Scientist: The target is Immunity protein 30 domain-containing protein, from Bacillota, with this sequence: MDKKSLFEILLDSSSNDAEKDDAVIELGINFQDEETVDFLIKVSNDSNFDEMIVASCGESLGQIWLRTQRIDYEKLTCLRGIALSEALSLIKAKRPDWYKTYLDLYPKS

The starting antibody Fv, numbered sequentially along each chain, is: VH: QVQLVQSGAEVKKPGASVKVSCKASGYRFTGANIHWVRQAPGQGLEWMGYISPLNGETKYNEKFKGKATMTSDTSASTAYMELSSLRSDDTAVYYCARNKPGMIALAYWGQGTTVTVSS VL: DIVMTQSPSTLSASVGDRVTITCKASQSILIMLAWYQQKPGKAPKLLISDASTLYSGVPSRFSGSGSGTEFTLTISSLQPDDFATYFCQQYFSDPWTFGQGTKLEIK

Computed backbone of the complex, before any changes:
């Protein structure tokens, strides 16, 4: 399924949560461009999405960054809650140097 | 505390250039993108783009490509925006701004720099 | 570009009034909307992020709501400090765009 069709599933209020979750997972597997990363972040910050979908956004973002060997730390700070936890869990496991850098840049208050 | 302090007002003639500075303090400079927003007299706000001080990457609003050039100097904790080939309609207040970690919206703003272009 | 249209452009009100300012996006922006307050000669000040999240230090009389294309900022009981210009801003799609502003004036 192409990127635009997957975005449309997520923007369509009539799509069920399973369809939305599948779209998020497919975006993480098959796409890695800046638009896809930004869209996943935006979905993860929208309180109208179920927590399962938000968690999948975090996982998909982590998979994209690990697959591309490029991480955007500023965009990582735009995640919160379960999406941030899921992304950081993948990063910590696979790229502990990225995890350390993130902590150095954004120390907890 | 987080502060963004901008350079002082500038008066320029058409055809000149100007470089506005935005000095950051109270946080790790490379930890946030710096956005630039303009406001013409009596007008609304326009997003111009941002620079990432971590890697120098920029994103420009297409309207300002060729007009604005954004740079940063990590050793000085300072972001810059240069406006070239100034025209009278470039007269505006120019703000730098950044998000707060965990937030996309622009939480911290510089005081603004007035650039006046007059013949 | 996503066009953000605010209404009204100017609003006259008295201290103690409840006011509502609306912002309409030309396409869905999910909840990716902020509200800013600006006083003359000053930088904008963030009030609300993600359509409804009150920024730290902002008085609880301010609230935001909406998703998709229609959003509102409400001030439940106006104070003298609230007379200012208010802007909505979308951060869903590049370029980020602001509404034209709503000037809130003393009646």
């Amino acid at each position: 399924m192409d990127k635009k069709s997957l975005f449309e599933i997520l923007l369509d209020s009539s799509s069920n949560d399973a369809e939305k979750d599948d779209a998020v997972i497919e975006l993480g597997i098959n796409f890695q461009d800046e638009e896809t990363v930004d869209f996943l972040i935006k979905v993860s910050n929208d309180s109208n999405f179920d927590e399962m979908i938000v968690a999948s956004c975090g996982e998909s973002l982590g998979q994209i960054w690990l697959r591309t060997q490029r991480i955007d730390y500023e965009k990582l700070t735009c995640l919160r809650g379960i999406a941030l936890s899921e992304a950081l869990s993948l990063i910590k496991a696979k790229r502990p140097d990225w995890y350390k850098t993130y902590l150095d840049l954004y120390p907890k208050s | 505390q987080v502060q963004l302090v901008q350079s002082g007002a500038e008066v320029k003639k058409p055809g000149a250039s100007v470089k506005v500075s935005c000095k950051a303090s109270g946080y790790r400079f490379t930890g946030a993108n710096i956005h630039w927003v303009r406001q013409a007299p009596g007008q609304g706000l326009e997003w111009m783009g941002y620079i990432s001080p971590l890697n120098g990457e920029t994103k420009y609003n297409e309207k300002f490509k060729g007009k604005a050039t954004m740079t940063s100097d990590t050793s000085a904790s300072t972001a810059y925006m240069e406006l070239s080939s100034l025209r009278s309609d470039d007269t505006a207040v120019y703000y730098c701004a950044r998000n707060k970690p965990g937030m996309i919206a622009l939480a911290y703003w510089g005081q603004g720099t007035t650039v006046t272009v007059s013949s | 570009d996503i066009v953000m249209t605010q209404s009204p452009s100017t609003l006259s009100a008295s201290v103690g009034d409840r006011v509502t300012i609306t912002c309409k996006a030309s396409q869905s922006i999910l909840i990716m909307l902020a509200w800013y307050q600006q006083k003359p000669g000053k930088a904008p000040k963030l009030l609300i992020s993600d359509a409804s999240t009150l920024y730290s230090g902002v008085p609880s009389r301010f609230s935001g709501s909406g998703s998709g294309t229609e959003f509102t900022l409400t001030i439940s009981s106006l104070q003298p400090d609230d007379f200012a210009t208010y802007f909505c801003q979308q951060y869903f799609s590049d370029p980020w765009t602001f509404g034209q502003g709503t000037k809130l004036e003393i009646k």

The structures and the direction of every binding change are computed predictions, with no measurement to confirm them.

What happens in the first trial, heavy-chain T30D with light-chain Y91D?

Colleague: Predicted affinity is much lower than at the start. Heavy-chain Thr30 only grazes target Leu105 and Tyr106, as light-chain Tyr91 does target Lys42. The variant has no reliable bound structure. Placing two carboxylates at the interface may carry a desolvation cost, but their effects cannot be separated.

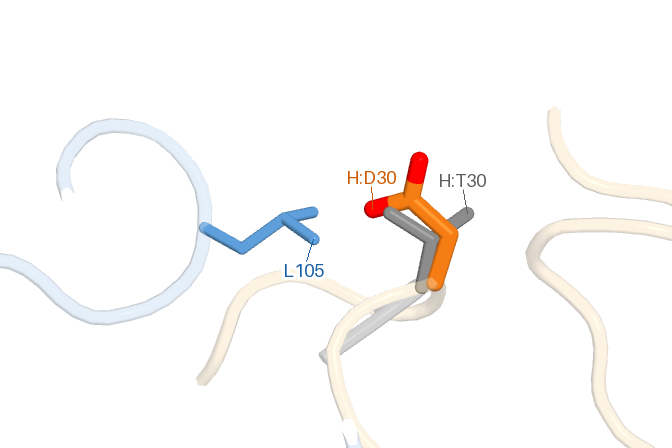
Heavy-chain T30D beside target Leu105, with the old side chain gray, the new one orange and the target blue. Only one of the repeated predictions is pictured each time, with dashes for its possible hydrogen bonds; the text goes by what most predictions agree on, which may be fewer bonds.

Scientist: What about heavy-chain M103Q with light-chain D50Q?

Colleague: That is a poorer predicted binder than the start. Light-chain Asp50 forms a salt bridge with target Arg80, while heavy-chain Met103 brushes target Thr77 and Cys78. Neither glutamine can be placed with confidence. Losing the charge pair is a plausible cause, though the methionine may also matter.

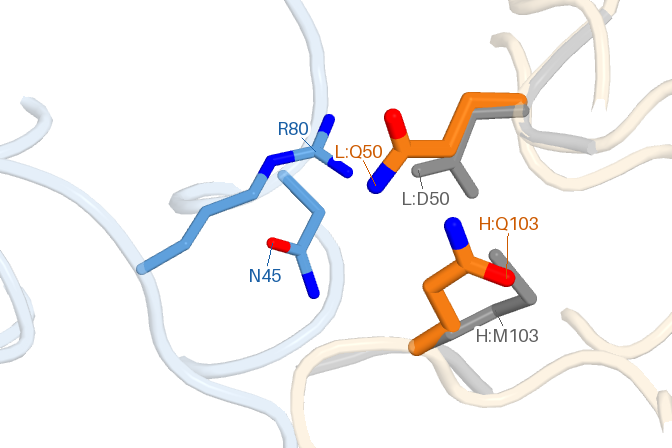
Light-chain D50Q and heavy-chain M103Q overlaid on the earlier pose, with target Asn45 and Arg80.

Scientist: And heavy-chain G102W?

Colleague: Predicted affinity is far lower. This CDR-H3 glycine makes a backbone-to-backbone hydrogen bond with target Thr77, which requires a close approach. The tryptophan variant's pose is uncertain, but the large ring probably lacks room, or the loop needs a conformation that glycine adopts more easily.

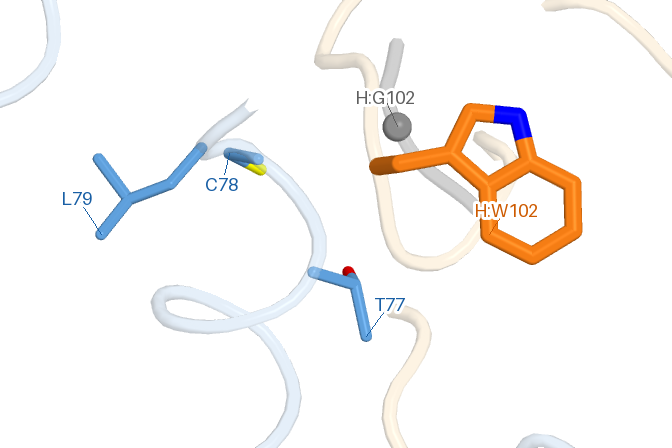
Heavy-chain G102W overlaid on the earlier pose, with target Thr77, Cys78 and Leu79.

Scientist: How does heavy-chain P101L, next door, fare?

Colleague: It is a much poorer predicted binder. The proline makes only slight contact with target Thr77, and no dependable pose emerges with leucine. So little contact hardly explains the loss. Proline restricts the backbone, so it may hold CDR-H3 in shape.

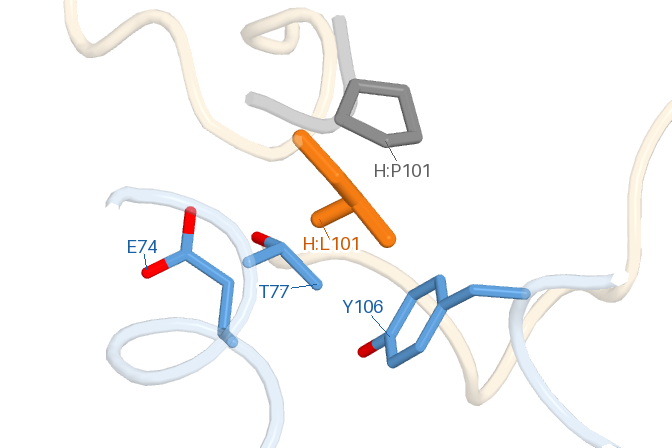
Heavy-chain P101L on the earlier pose, with target Glu74, Thr77 and Tyr106.

Scientist: What does light-chain I31A do?

Colleague: It leaves predicted affinity much lower. The isoleucine, in CDR-L1, rests against target Asp46. The alanine variant cannot be positioned reliably, but a lone methyl group would presumably cover much less of that surface. Even a charged target residue offers carbon atoms to pack against.

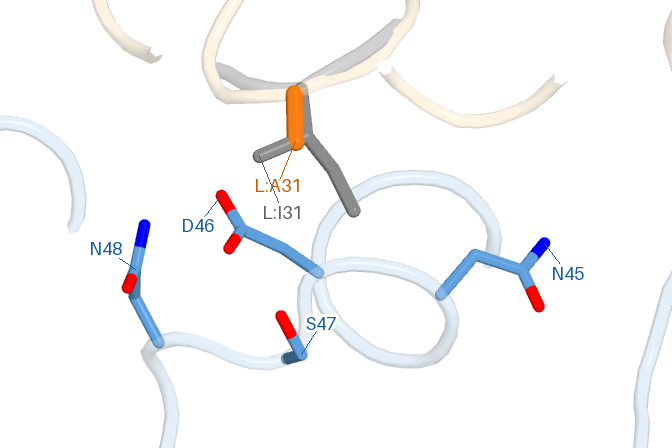
Light-chain I31A on the earlier pose, with target Asn45, Asp46, Ser47 and Asn48.

Scientist: And heavy-chain K59Y?

Colleague: This is a far poorer predicted binder. The CDR-H2 lysine forms a salt bridge with target Glu34. Where tyrosine would sit is unclear, but it cannot supply the positive charge, which suggests that the ion pair matters.

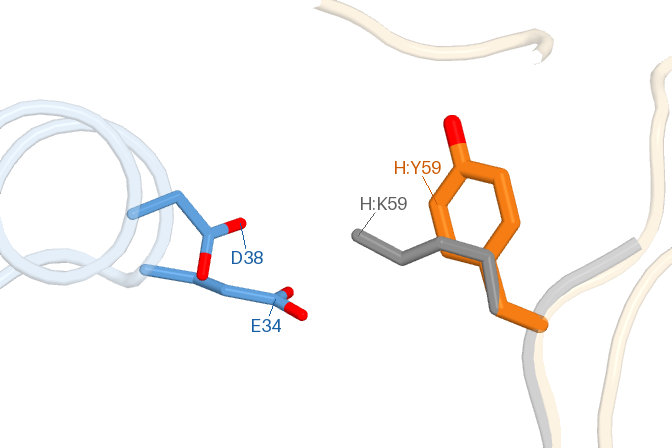
Heavy-chain K59Y superimposed on the earlier pose, with target Glu34 and Asp38.

Scientist: What comes of heavy-chain E57K, in the same loop?

Colleague: Predicted affinity is lower, so the start remains the running best. The glutamate has no consistent contact with the target, and the lysine variant has no trustworthy pose. The contacts do not explain this result.

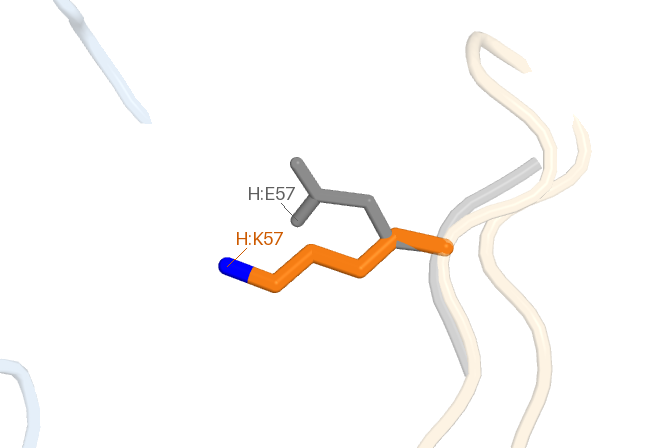
Heavy-chain E57K on the earlier pose, with no target residue near enough to draw.

Scientist: How about heavy-chain N99K?

Colleague: It is a much better predicted binder and becomes the running best. The CDR-H3 asparagine only skims target Thr77 and Cys78. Lysine forms a salt bridge with target Glu74, lies against that residue and Cys78, and hydrogen bonds to both the backbone and side chain of Thr77. Its extra length seems to bring a positive charge within reach of several oxygens that can accept hydrogen bonds.

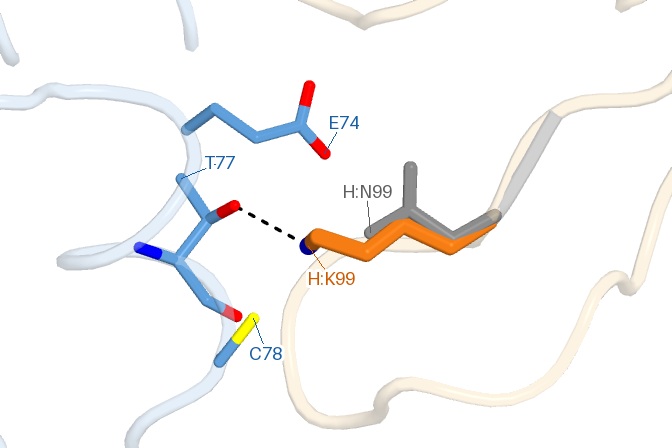
Heavy-chain N99K with target Glu74, Thr77 and Cys78.

Scientist: With that lysine carried forward, what does light-chain L30R do?

Colleague: Predicted affinity is far lower than for the running best. The leucine makes a hydrophobic contact with target Leu11. No convincing pose is found with arginine, whose charged tip is probably ill suited to this nonpolar patch.

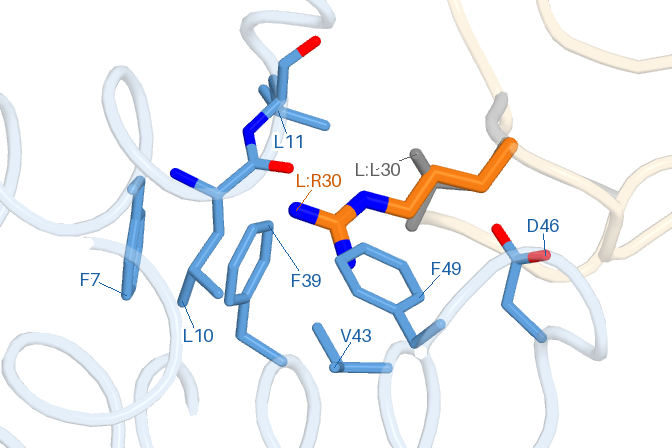
Light-chain L30R on the earlier pose, with target residues including Phe7, Leu10, Leu11 and Phe39.

Scientist: And heavy-chain G31Y/I104V?

Colleague: The pair makes a much poorer predicted binder. The backbone of heavy-chain Gly31 hydrogen bonds to target Tyr106, and heavy-chain Ile104 sits against target Cys78. The new contacts are unresolved. Tyrosine might crowd the first site and the shorter valine might leave a gap at the second, but neither mutation is isolated.

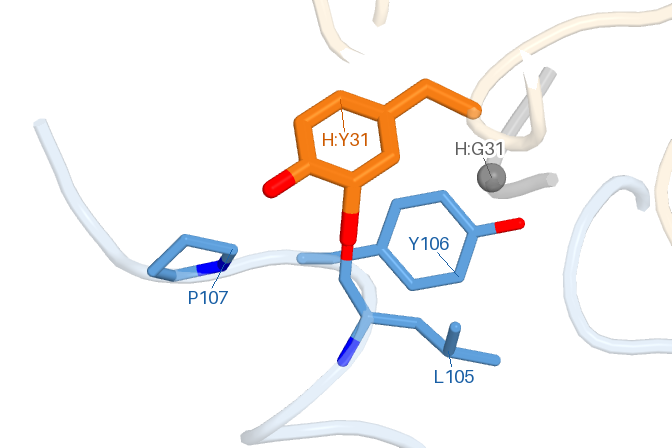
Heavy-chain G31Y with target Leu105, Tyr106 and Pro107.

Scientist: What about heavy-chain E57L with light-chain I31E?

Colleague: Predicted affinity comes out much lower. Heavy-chain position 57 has no lasting target contact with either residue. Light-chain Glu31 keeps the isoleucine's packing against target Asp46 and adds hydrogen bonds to target Asp46 and Ser47, but it puts two negative charges close together. Light-chain Met32 also loses its packing against target Asn45. Repulsion may outweigh the added bonds, although the leucine could contribute.

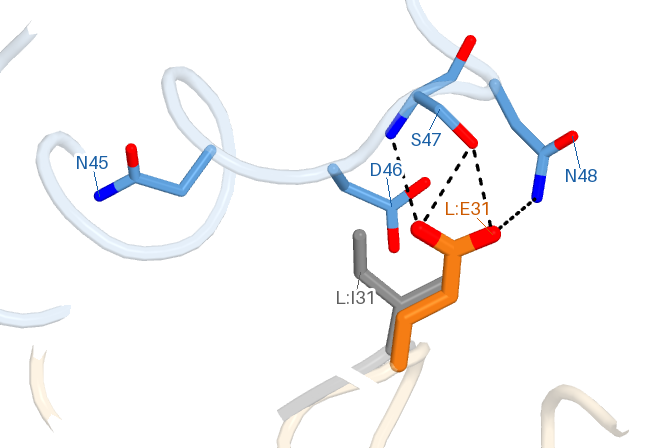
Light-chain I31E with target Asn45, Asp46, Ser47 and Asn48.

Scientist: How does heavy-chain E57K/K99H compare?

Colleague: It is a far poorer predicted binder. The variant has no reliable pose, but histidine is shorter than lysine and mostly neutral, so it is unlikely to keep the salt bridge to target Glu74 and both hydrogen bonds to target Thr77. Heavy-chain E57K was unfavorable alone and may share the blame.

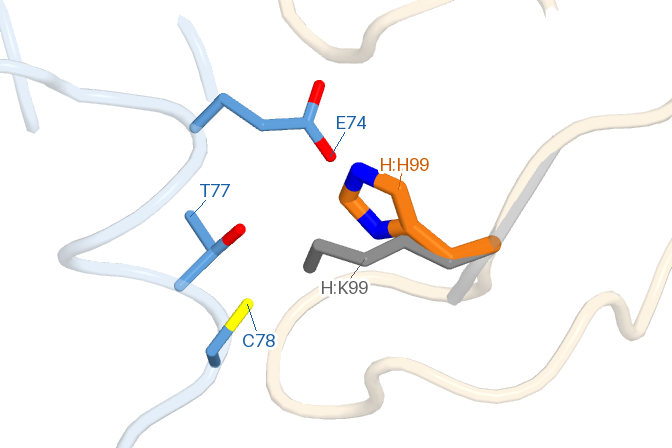
Heavy-chain K99H overlaid on the earlier pose, with target Glu74, Thr77 and Cys78.

Scientist: And heavy-chain N33D/E57K?

Colleague: Predicted affinity is about the same, and neither mutation is kept. Heavy-chain Asn33 lies against target Glu74. Aspartate keeps that contact and adds a backbone hydrogen bond, but brings like charges together. Meanwhile heavy-chain Lys57 gains a salt bridge with target Glu34, where the glutamate had no partner, and heavy-chain Lys99 gains packing against target Thr77. The gains and the repulsion may cancel.

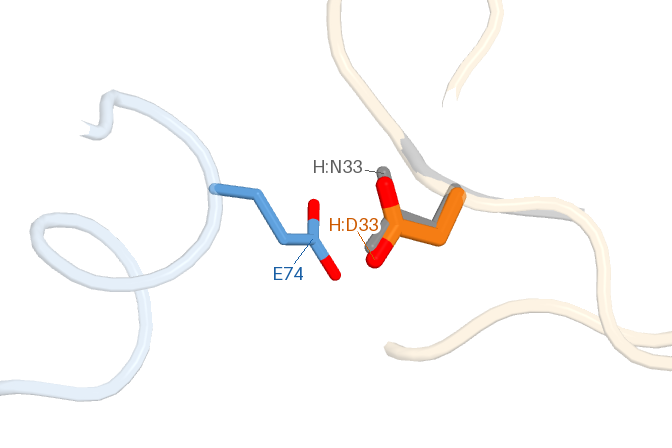
Heavy-chain N33D with target Glu74.

Scientist: What happens with heavy-chain T30I and light-chain M32F?

Colleague: This is a better predicted binder, so both join the running best. Heavy-chain Ile30 packs against target Leu105, which threonine hardly reached. Light-chain Phe32 covers target Lys42, Asn45 and Asp46, as methionine did, but with a more rigid side chain. Target Lys42 gains packing from heavy-chain Ile104 and a hydrogen bond from the backbone of light-chain Tyr91, while losing packing from light-chain Phe92. A closer fit is a likely reason, but neither mutation can take the credit alone.

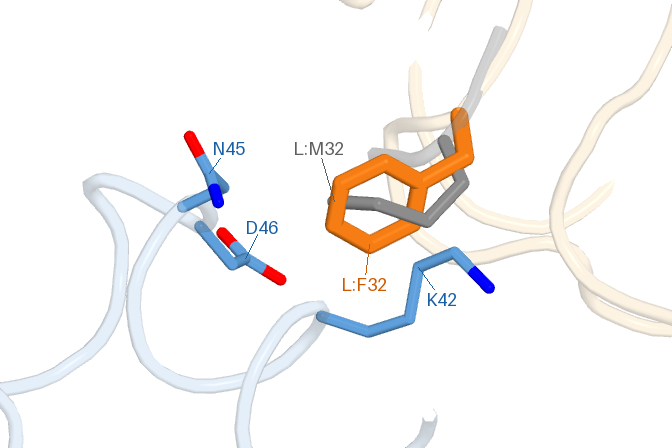
Light-chain M32F with target Lys42, Asn45 and Asp46.

Scientist: And heavy-chain N33P with light-chain I31S?

Colleague: Predicted affinity is much lower. In the running best, heavy-chain Asn33 touches and hydrogen bonds to target Glu74, and light-chain Ile31 rests on target Asp46. How the variant would bind is uncertain. Proline cannot donate a hydrogen bond and may distort CDR-H1, while serine, like alanine earlier, removes bulk. Either could be responsible.

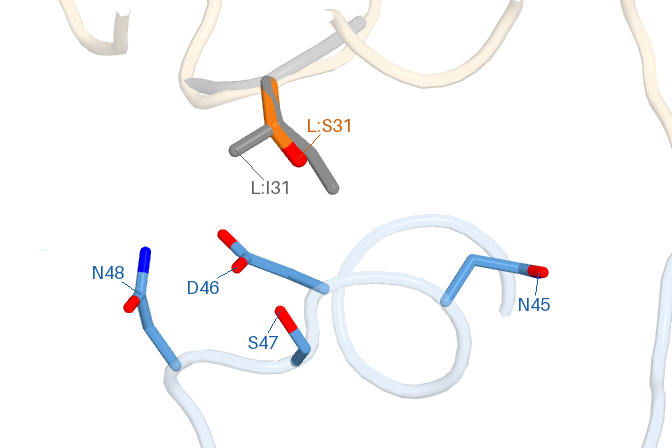
Light-chain I31S on the earlier pose, with target Asn45, Asp46, Ser47 and Asn48.

Scientist: What does heavy-chain A32F/K99R give?

Colleague: Predicted affinity is higher, and both are kept. Heavy-chain Ala32 scarcely meets target Glu74, whereas phenylalanine packs against it and target Tyr106. Heavy-chain Arg99 retains the lysine's packing against target Glu74 and Cys78 and its hydrogen bonds to target Thr77. It also bonds to the backbone of target Glu74 and forms the salt bridge with that residue, which lysine no longer showed in the preceding running best. The ring plausibly fills spare space while arginine offers more hydrogen bond donors, but their shares are unknown.

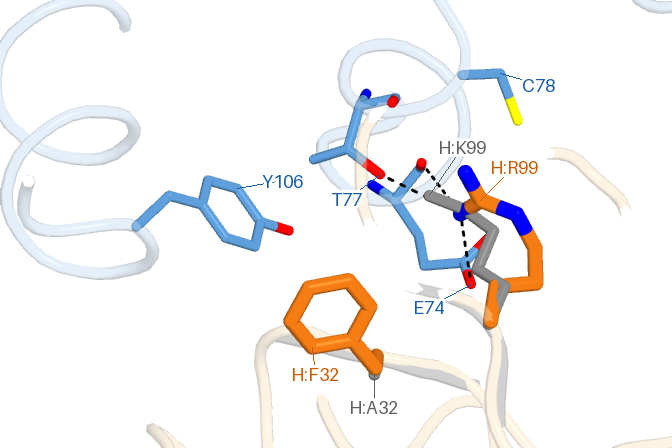
Heavy-chain A32F/K99R with target Glu74, Thr77, Cys78 and Tyr106.

Scientist: Which design is best overall?

Colleague: The one carrying heavy-chain T30I/A32F/N99R and light-chain M32F. It is a far better predicted binder than the start, with a confidently modelled interface. Its sequence is: VH: QVQLVQSGAEVKKPGASVKVSCKASGYRFIGFNIHWVRQAPGQGLEWMGYISPLNGETKYNEKFKGKATMTSDTSASTAYMELSSLRSDDTAVYYCARRKPGMIALAYWGQGTTVTVSS VL: DIVMTQSPSTLSASVGDRVTITCKASQSILIFLAWYQQKPGKAPKLLISDASTLYSGVPSRFSGSGSGTEFTLTISSLQPDDFATYFCQQYFSDPWTFGQGTKLEIK

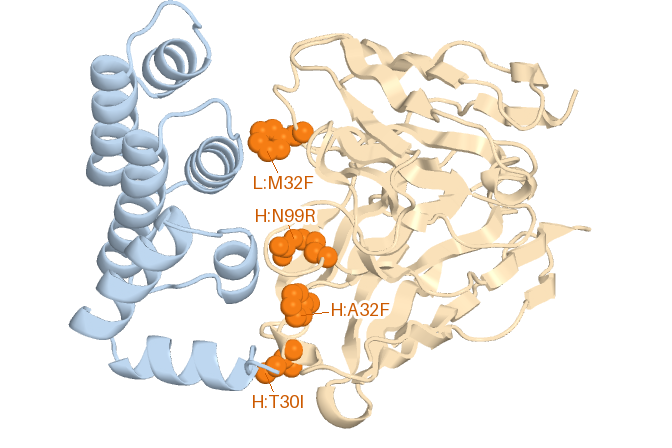
The whole final complex, with the target pale blue, the binder pale orange and side chains that differ from the start as orange spheres.

Scientist: So what does this target want from a binder?

Colleague: The predictions most clearly favor a long, positive side chain at heavy-chain 99, reaching target Glu74, Thr77 and Cys78. They also favor keeping heavy-chain Lys59 opposite target Glu34 and, less certainly, light-chain Asp50 opposite target Arg80.

Around those charge pairs, they favor substantial nonpolar side chains: light-chain Leu30 on target Leu11 and light-chain Ile31 on target Asp46. Paired mutations also support heavy-chain Ile30 and Phe32 by target Leu105 and Tyr106, and light-chain Phe32 over target Lys42, Asn45 and Asp46. Heavy-chain Pro101 and Gly102, and perhaps Gly31, are worth keeping, probably for loop shape and close backbone contact.

The predictions argue against enlarging those residues, shrinking light-chain Ile31, or putting a charge against target Leu11. They also suggest caution with an acid beside target Asp46, even when it adds hydrogen bonds.